# Fitting a minibinder to an anti-sigma factor antagonist

A serine stands out on this target, perched where a loop turns into a helix, with an aspartate beside it and a largely hydrophobic surface nearby. The protein is an anti-sigma factor antagonist from Cyanophyceae, and the design facing it is an 85-residue minibinder. Nothing here is measured: all structures and effects on binding come from a model.

Target sequence: MELLILTPATQESYGQPPTTITLPMTRLDSTQVTGFKQQYEAQVAGQACHLGIDLSRVEFLDSAGLGALVACHKHVRALGGQMGLIAPRNVILRLLQMTSLDKVLMVYASSEDFANNVGT

Starting binder: SDEEEDEKKLKEMAEAWKKQLKELIEKVIDAAEKGEDDEDIIDEIEELMFALPIAAKLAKKLGVNDPDIREVIKLAQKVLKKLLN

Modelled complex:
């Protein structure tokens, strides 16, 4: 089947390259989640894209922060993309593993790793 | 050691999770008492349903036998039953 049969909405969503948001804070908590939500919503802008969230500077993640990451995951998937967590520090990775969220929120070693491997 | 530092940070995160759950429960109760029936209250309920089992698992894995965490979980379950009634 030829790709020209794809619907216009699918074509509009398909063209976005993988992109990465680097979180500037050391604590993703209730004081930071509104800004984070505004940033990722603006980045995806209602279009399908693979979105990487770089956690390399994050040392602390409370339930509001984790909930915001899951909400981002749901939002991106509803638009047809996939979200990834990039370079979490060991303590954050252990948190994800202890809560089994590493099986839902895919972890990548770098933005290059994410860009090369998301969707595969 | 790095392992001891990580465990200390994880316990600090578990305490923060307890505090955040308590605040989320208070928001849901307040909205329910005001008779708010919009999408914001539904989103708060969903966040509570998501966070509760995670906080319980984290507390168990860290060996935290904290009555406050148990009480927050109990209150959250009571609130959810009332709102899903």
């Amino acid at each position: 089947m030829e790709l020209l049969i794809l619907t216009p909405a699918t074509q509009e969503s398909y063209g976005q390259p993988p992109t990465t948001i680097t979180l500037p804070m050391t604590r993703l908590d209730s004081t930071q989640v509104t800004g984070f939500k505004q940033q990722y919503e603006a980045q995806v802008a209602g279009q399908a894209c693979h979105l990487g969230i770089d956690l390399s500077r994050v040392e602390f993640l409370d339930s509001a922060g984790l909930g915001a990451l899951v909400a981002c995951h749901k939002h991106v998937r509803a638009l047809g993309g996939q979200m990834g967590l990039i370079a979490p520090r060991n303590v954050i990775l252990r948190l994800l593993q202890m809560t089994s969220l590493d099986k839902v929120l895919m972890v990548y070693a770098s933005s290059e790793d994410f860009a090369n491997n998301v969707g595969t | 050691s790095d392992e001891e530092e990580d465990e200390k940070k994880l316990k600090e995160m578990a305490e923060a999770w307890k505090k955040q759950l308590k605040e989320l429960i208070e928001k849901v109760i307040d909205a329910a008492e005001k008779g708010e029936d919009d999408e914001d209250i539904i989103d708060e309920i969903e966040e509570l349903m998501f966070a509760l089992p995670i906080a319980a698992k984290l507390a168990k894995k860290l060996g935290v036998n904290d009555p406050d965490i148990r009480e927050v979980i109990k209150l959250a379950q009571k609130v959810l039953k009332k709102l899903l009634n």

That serine is the target's Ser63. The binder's first helix lies across the neighboring Phe60 and Asp62 and reaches Val91 and Leu95, while its second helix covers target Leu66, Val70, Met98 and Thr99. Each trial mutates the running best, initially the starting binder, and is compared with it.

## p.Glu3Tyr + p.Leu58Ile

What do a tyrosine near the N-terminus and a rebranched leucine do? The pair is predicted to be neutral, and the running best stays. Binder position 3 only grazes target Arg94 either way. Ile58, on the second helix, keeps target Leu95 and trades Met98 for Thr99, which suggests some freedom in side-chain shape.

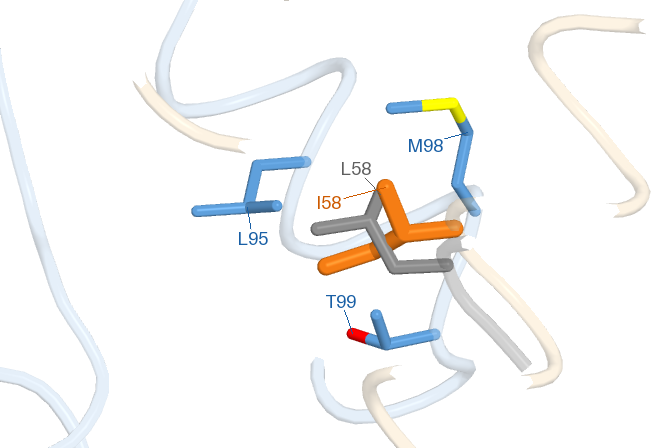
Close-up of p.Leu58Ile by target Leu95, Met98 and Thr99, with the old side chain gray, the new one orange and the target blue. Dashes in these pictures mark polar contacts in a single prediction; the discussion ignores those that don't recur across predictions.

## p.Gln20Leu + p.Ala51Pro

How do a leucine and a proline fare? Predicted binding is much weaker, and the model cannot place the binder reliably. Binder Gln20 hydrogen-bonds to target Asp62, which a leucine side chain cannot do. Proline may also distort the second helix where Ala51 brushes target Ser63, so either mutation could be responsible.

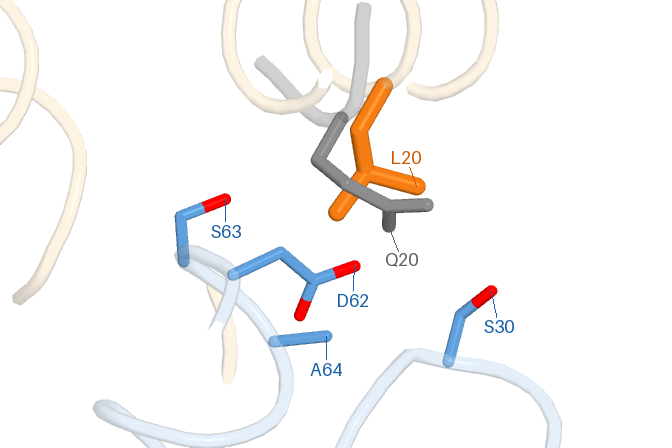
The p.Gln20Leu mutation beside target Asp62, Ser63 and Ala64.

## p.Leu10Ser + p.Glu47Asp

What if two side chains get shorter? This variant is a poorer predicted binder, with an uncertain pose. Binder Leu10 nestles among target Val91, Arg94, Leu95 and Met98, whereas Glu47 has no lasting contact. Putting a small, polar serine against that mostly greasy patch is the likelier cause.

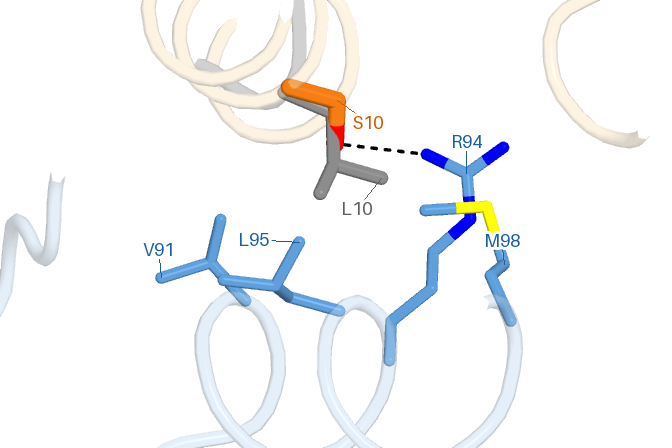
The p.Leu10Ser mutation with target Val91, Arg94, Leu95 and Met98.

## p.Met13Gln + p.Lys57Leu

What happens when one helix gains polarity and the other loses a charge? The pair is expected to reduce affinity sharply, and no dependable pose emerges. Binder Met13 rests on target Phe60, while Lys57 lies against target Thr99 and hydrogen-bonds to Ser100. Glutamine may suit the aromatic ring less well, and leucine cannot make that bond.

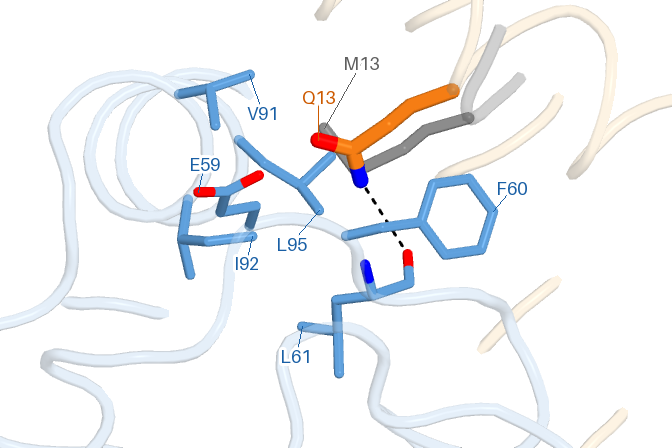
The p.Met13Gln mutation near target Phe60, Leu61, Val91 and Leu95.

## p.Met13Tyr + p.Trp17Phe

How does a new pair of aromatics do on the first helix? It is predicted to be strongly deleterious, leaving the docking unresolved. Binder Trp17 donates a hydrogen bond to the backbone of target Leu61 and touches Asp62, Ser63 and Leu66. Phenylalanine lacks that donor, and a rigid tyrosine may fit target Phe60 less well than methionine does.

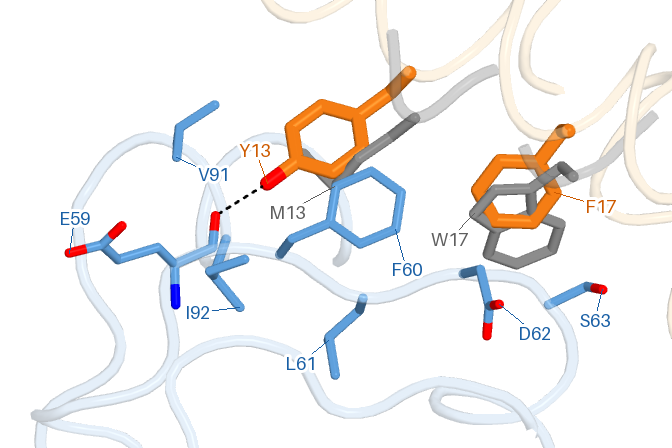
Both p.Met13Tyr and p.Trp17Phe, alongside target Phe60, Leu61, Asp62 and Ser63.

## p.Phe50Tyr + p.Leu58Tyr

And two tyrosines on the second helix? The result is a far poorer predicted binder, with no trustworthy pose. Binder Phe50 lies over target Leu66, Gly67 and Val70, a nonpolar surface with little to offer a hydroxyl. Tyr58 could also crowd target Leu95 and Met98, and the two effects cannot be separated.

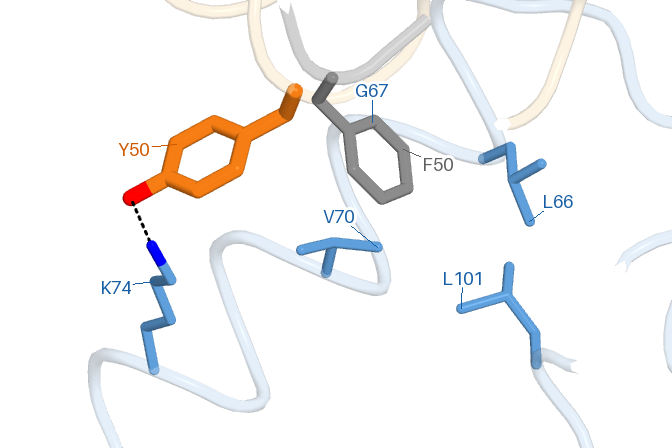
The p.Phe50Tyr mutation over target Leu66, Gly67 and Val70.

## p.Gln20Asn + p.Ala51Ile

What comes of a shorter amide and a larger hydrophobe? Together they are expected to enhance affinity, and they enter the running best. Binder Asn20 keeps the hydrogen bond to target Asp62 and adds one to Ser63. From the other helix, Ile51 presses against the serine that alanine only skimmed. Elsewhere, binder Asp6 meets target Val91, and binder Lys9 forms a salt bridge with target Glu59. Enclosing Ser63 from both helices plausibly helps, though neither mutation can claim the credit alone.

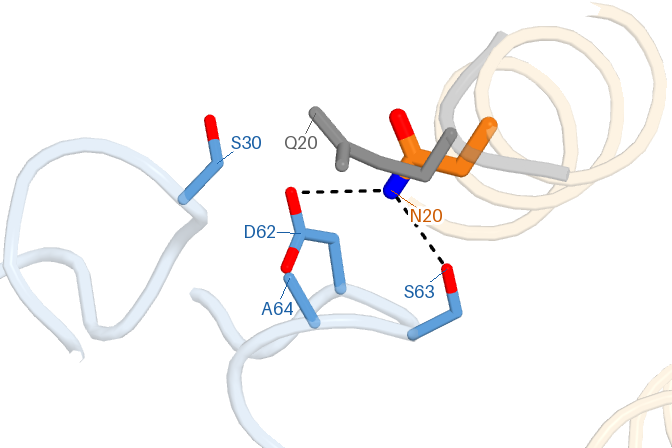
The p.Gln20Asn mutation next to target Asp62 and Ser63.

## p.Trp17Ser + p.Asn65Asp

What follows when a tryptophan shrinks to serine and a loop gains a charge? Predicted binding is stronger, and both mutations carry forward. Binder Ser17 gives up the tryptophan's hold on target Leu61, Asp62 and Leu66, but hydrogen-bonds to the backbone of Ser63 and stays snug against it. Binder Ala16 now reaches target Asp62, while binder Ile54 leaves target Thr99 and Leu101. The smaller residue may let the helix settle closer. Loop position 65 has no stable target contact before or after, so its share is unknown.

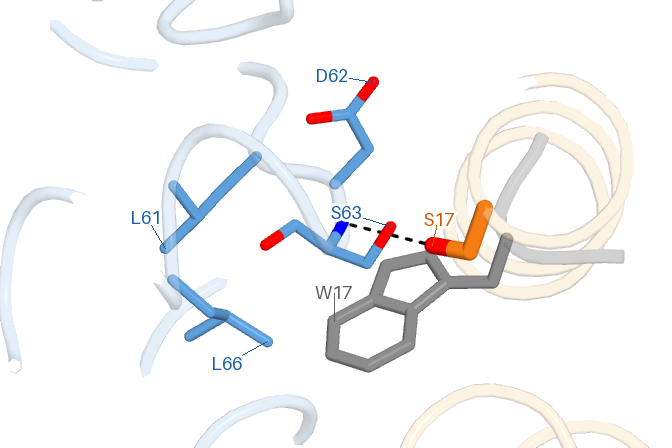
The p.Trp17Ser mutation with target Leu61, Asp62, Ser63 and Leu66.

## p.Lys9Tyr + p.Lys57Tyr

What if two lysines become tyrosines? The swap is expected to reduce affinity greatly, and the pose becomes unreliable. By now binder Lys9 only brushes target Glu59 and Val91, while Lys57 leans on target Thr99. Stiff rings may fit these edges poorly, and lost positive charge could matter near Glu59.

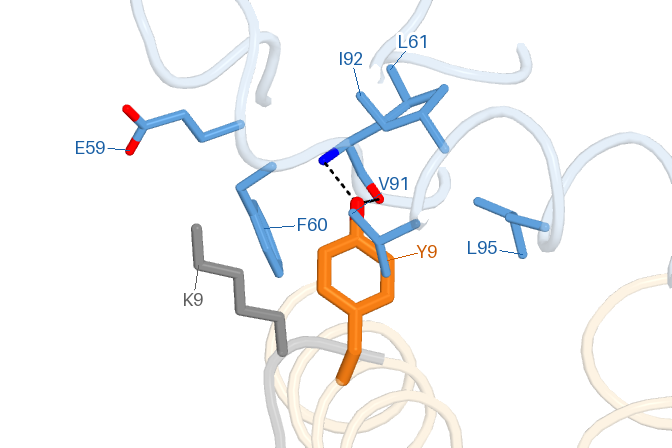
The p.Lys9Tyr mutation near target Glu59, Phe60 and Val91.

## p.Ile54Val + p.Ala55Val

How do adjacent valines fare on the second helix? They give a better predicted binder, which becomes the running best. Binder position 54 shifts from target Leu66 to Ser63, and position 55 has no persistent target contact in either form. Binder Met13 gains target Ile92, and binder Phe50 gains target Leu101, hinting that the pair helps by reseating the helices.

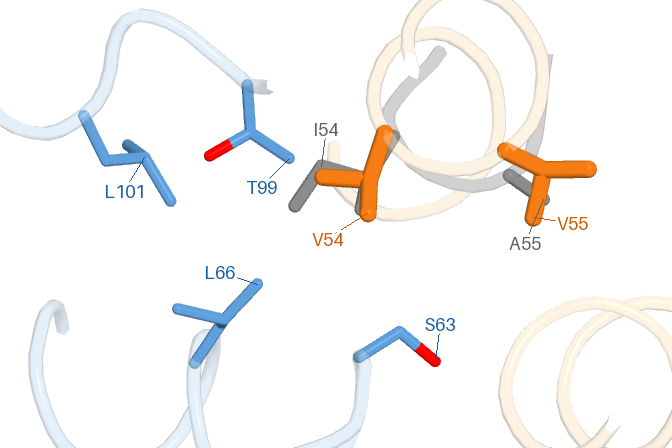
Both p.Ile54Val and p.Ala55Val, with target Ser63, Leu66, Thr99 and Leu101.

## p.Glu3Asp + p.Glu7Ile

Does replacing two early glutamates matter? Predicted binding is about the same, so neither mutation is kept. Neither glutamate holds the target. In the variant, binder Asp3 and Asp6 form salt bridges with target Arg94, and Ile7 grazes it. Exposed charge pairs compete with water, which may explain the lack of gain.

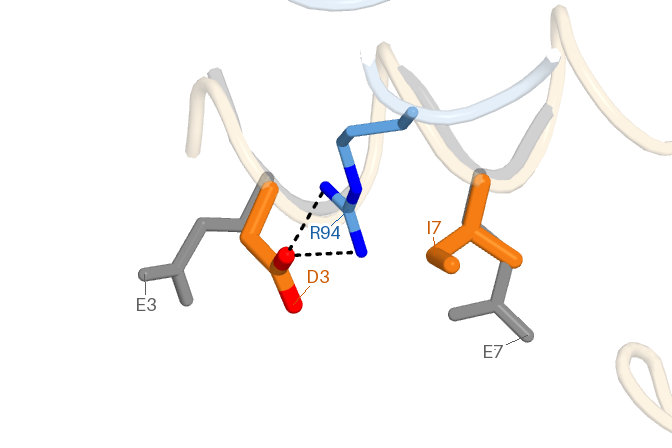
Both p.Glu3Asp and p.Glu7Ile near target Arg94.

## p.Asp40Glu + p.Lys61Asn

What about a longer acid and a lysine turned amide? The combination is predicted to be neutral and is set aside. Binder position 40 stays out of steady contact. Binder Asn61 touches target Met98, as lysine does, and adds a hydrogen bond to its backbone. However, binder Lys9 and Met13 lose target Val91, possibly offsetting that bond.

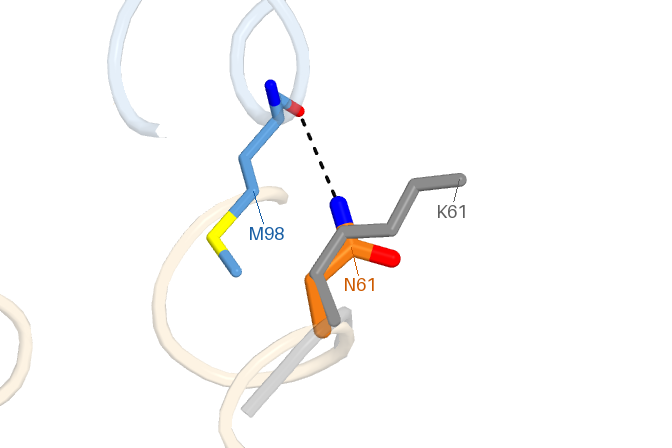
The p.Lys61Asn mutation beside target Met98.

## p.Met13Gln + p.Ser17Gln

How do two glutamines sit on the first helix? Predicted binding is far weaker, with no convincing pose. Binder Met13 now nestles among target Phe60, Leu61, Val91, Ile92 and Leu95, an unlikely home for an amide. Gln17 may also be too long to reproduce serine's bond to the backbone of target Ser63.

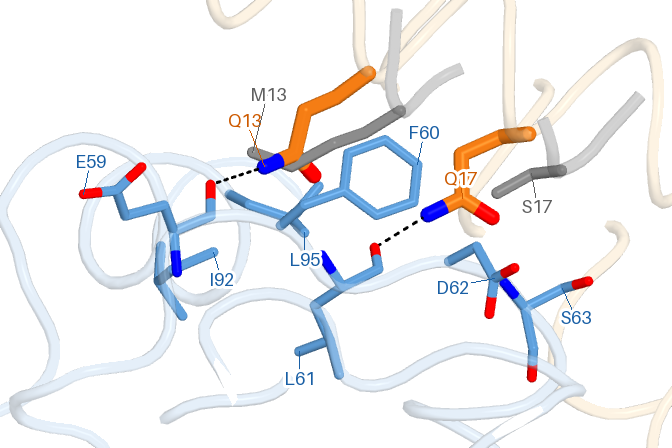
Both p.Met13Gln and p.Ser17Gln, with target Phe60, Leu61, Ser63 and Leu95.

## p.Met13Val + p.Leu58Val

What if two hydrophobes are trimmed to valine? The change is predicted to be highly deleterious, and the binder's placement is uncertain. Valine is nonpolar but probably too short to fill Met13's pocket. It may likewise fall short of target Leu95, Met98 and Thr99, which binder Leu58 spans.

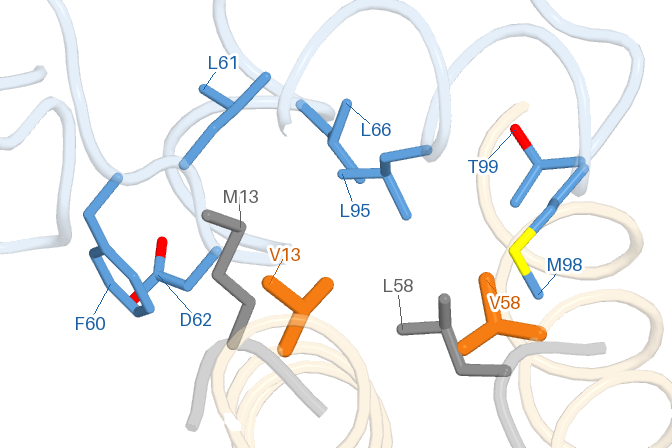
Both p.Met13Val and p.Leu58Val, with target Phe60, Leu95, Met98 and Thr99.

## p.Glu3Asp + p.Lys61Asn

Do these two mutations behave differently together? Affinity is expected to change little, and the running best holds. Binder Asp3 merely skims target Arg94 this time, and Asn61 again bonds to the backbone of target Met98. Binder Met13 slips from target Val91 and Ile92, and Lys57 loses its hydrogen bond to the backbone of target Thr99.

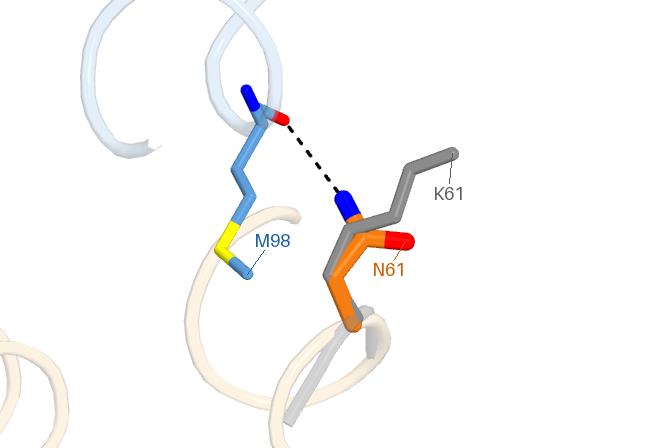
The p.Lys61Asn mutation with target Met98.

## p.Lys18Val + p.Lys61Asn

What does the same asparagine do alongside a first-helix valine? This pairing is also predicted to be neutral and is not retained. Binder position 18 has no regular target contact as either residue. Asn61's bond to target Met98 returns, while binder Met13 again loses target Val91 and Ile92. The recurring pattern suggests that a gain here costs packing on the other helix.

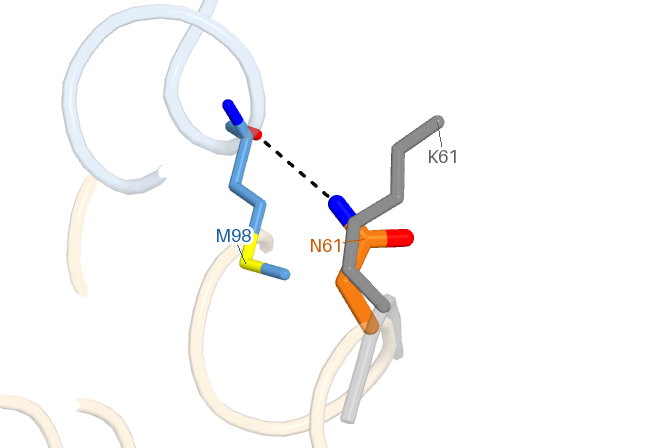
Target Met98 and the binder's p.Lys61Asn mutation.

## p.Glu12Ala + p.Met13Tyr

How do neighboring alanine and tyrosine mutations fare? They make a much poorer predicted binder, which the model cannot dock with confidence. Binder Glu12 hardly reaches target Phe60, so suspicion falls on Tyr13. Its broad, polar-tipped ring probably cannot follow methionine into the hydrophobic pocket.

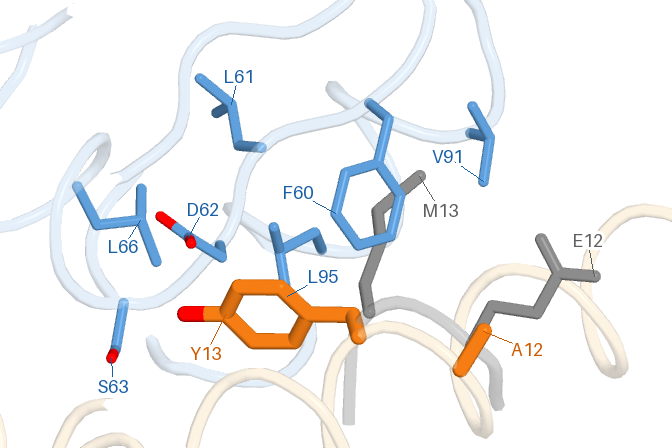
Both p.Glu12Ala and p.Met13Tyr, with target Phe60, Leu61, Val91 and Leu95.

## p.Glu12Met + p.Leu58Gln

What if one helix gains a hydrophobe and the other loses one? Predicted binding is essentially unchanged, as is the running best. Binder Met12 only brushes target Phe60, like glutamate. Gln58 keeps target Leu95 but lets go of Met98 and Thr99, and the contacts do not explain why this costs so little. It does hint that position 13 is the larger problem in the earlier p.Met13Val + p.Leu58Val pair.

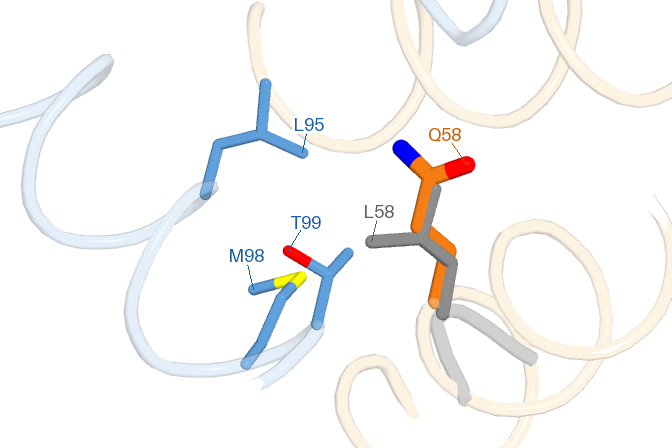
The p.Leu58Gln mutation by target Leu95, Met98 and Thr99.

## p.Asp6Tyr + p.Asn20Arg

What do two bigger residues do to the first helix? They are expected to reduce affinity substantially, and no reliable pose is found. Arginine could in principle pair with target Asp62, but may be too long to mimic binder Asn20's bonds to it and Ser63. Tyr6 might also crowd target Val91, where the aspartate rests.

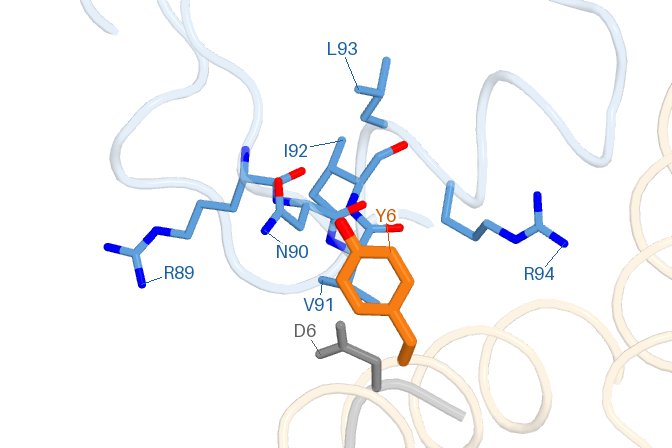
The p.Asp6Tyr mutation, laid onto the earlier design's pose, near target Asn90, Val91 and Arg94.

## What this target wants

The best design carries p.Trp17Ser + p.Gln20Asn + p.Ala51Ile + p.Ile54Val + p.Ala55Val + p.Asn65Asp. Its predicted binding is far stronger than the starting binder's, and its interface is modelled with confidence.

Final binder: SDEEEDEKKLKEMAEASKKNLKELIEKVIDAAEKGEDDEDIIDEIEELMFILPVVAKLAKKLGVDDPDIREVIKLAQKVLKKLLN

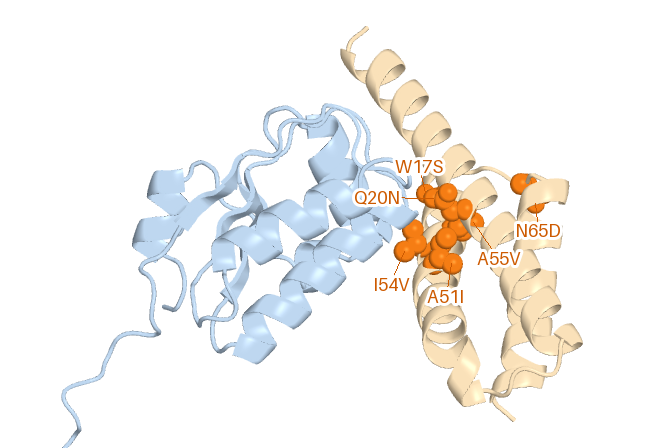
The final complex, with the target pale blue, the binder pale orange and side chains that differ from the start as orange spheres.

Because mutations come in pairs, preferences at single positions are inferences. Around target Asp62 and Ser63, the predictions favor short hydrogen-bonding residues, binder Ser17 and Asn20, with Ile51 and Val54 closing in from the other helix.

On the hydrophobic surface, they favor a flexible, nonpolar Met13 between target Phe60 and Leu95, Leu10 against target Val91 and Met98, and Phe50 over target Leu66 and Val70. Binder Lys57 is worth keeping at target Thr99. Position 58 tolerates medium-sized leucine, isoleucine or glutamine beside target Leu95.

Extra salt bridges to target Arg94 or a backbone bond to Met98 bring no clear predicted gain. The predictions argue against glutamine, tyrosine or valine at binder position 13, leucine or arginine at 20, serine at 10, proline at 51, and added tyrosines in the close-fitting parts of the interface.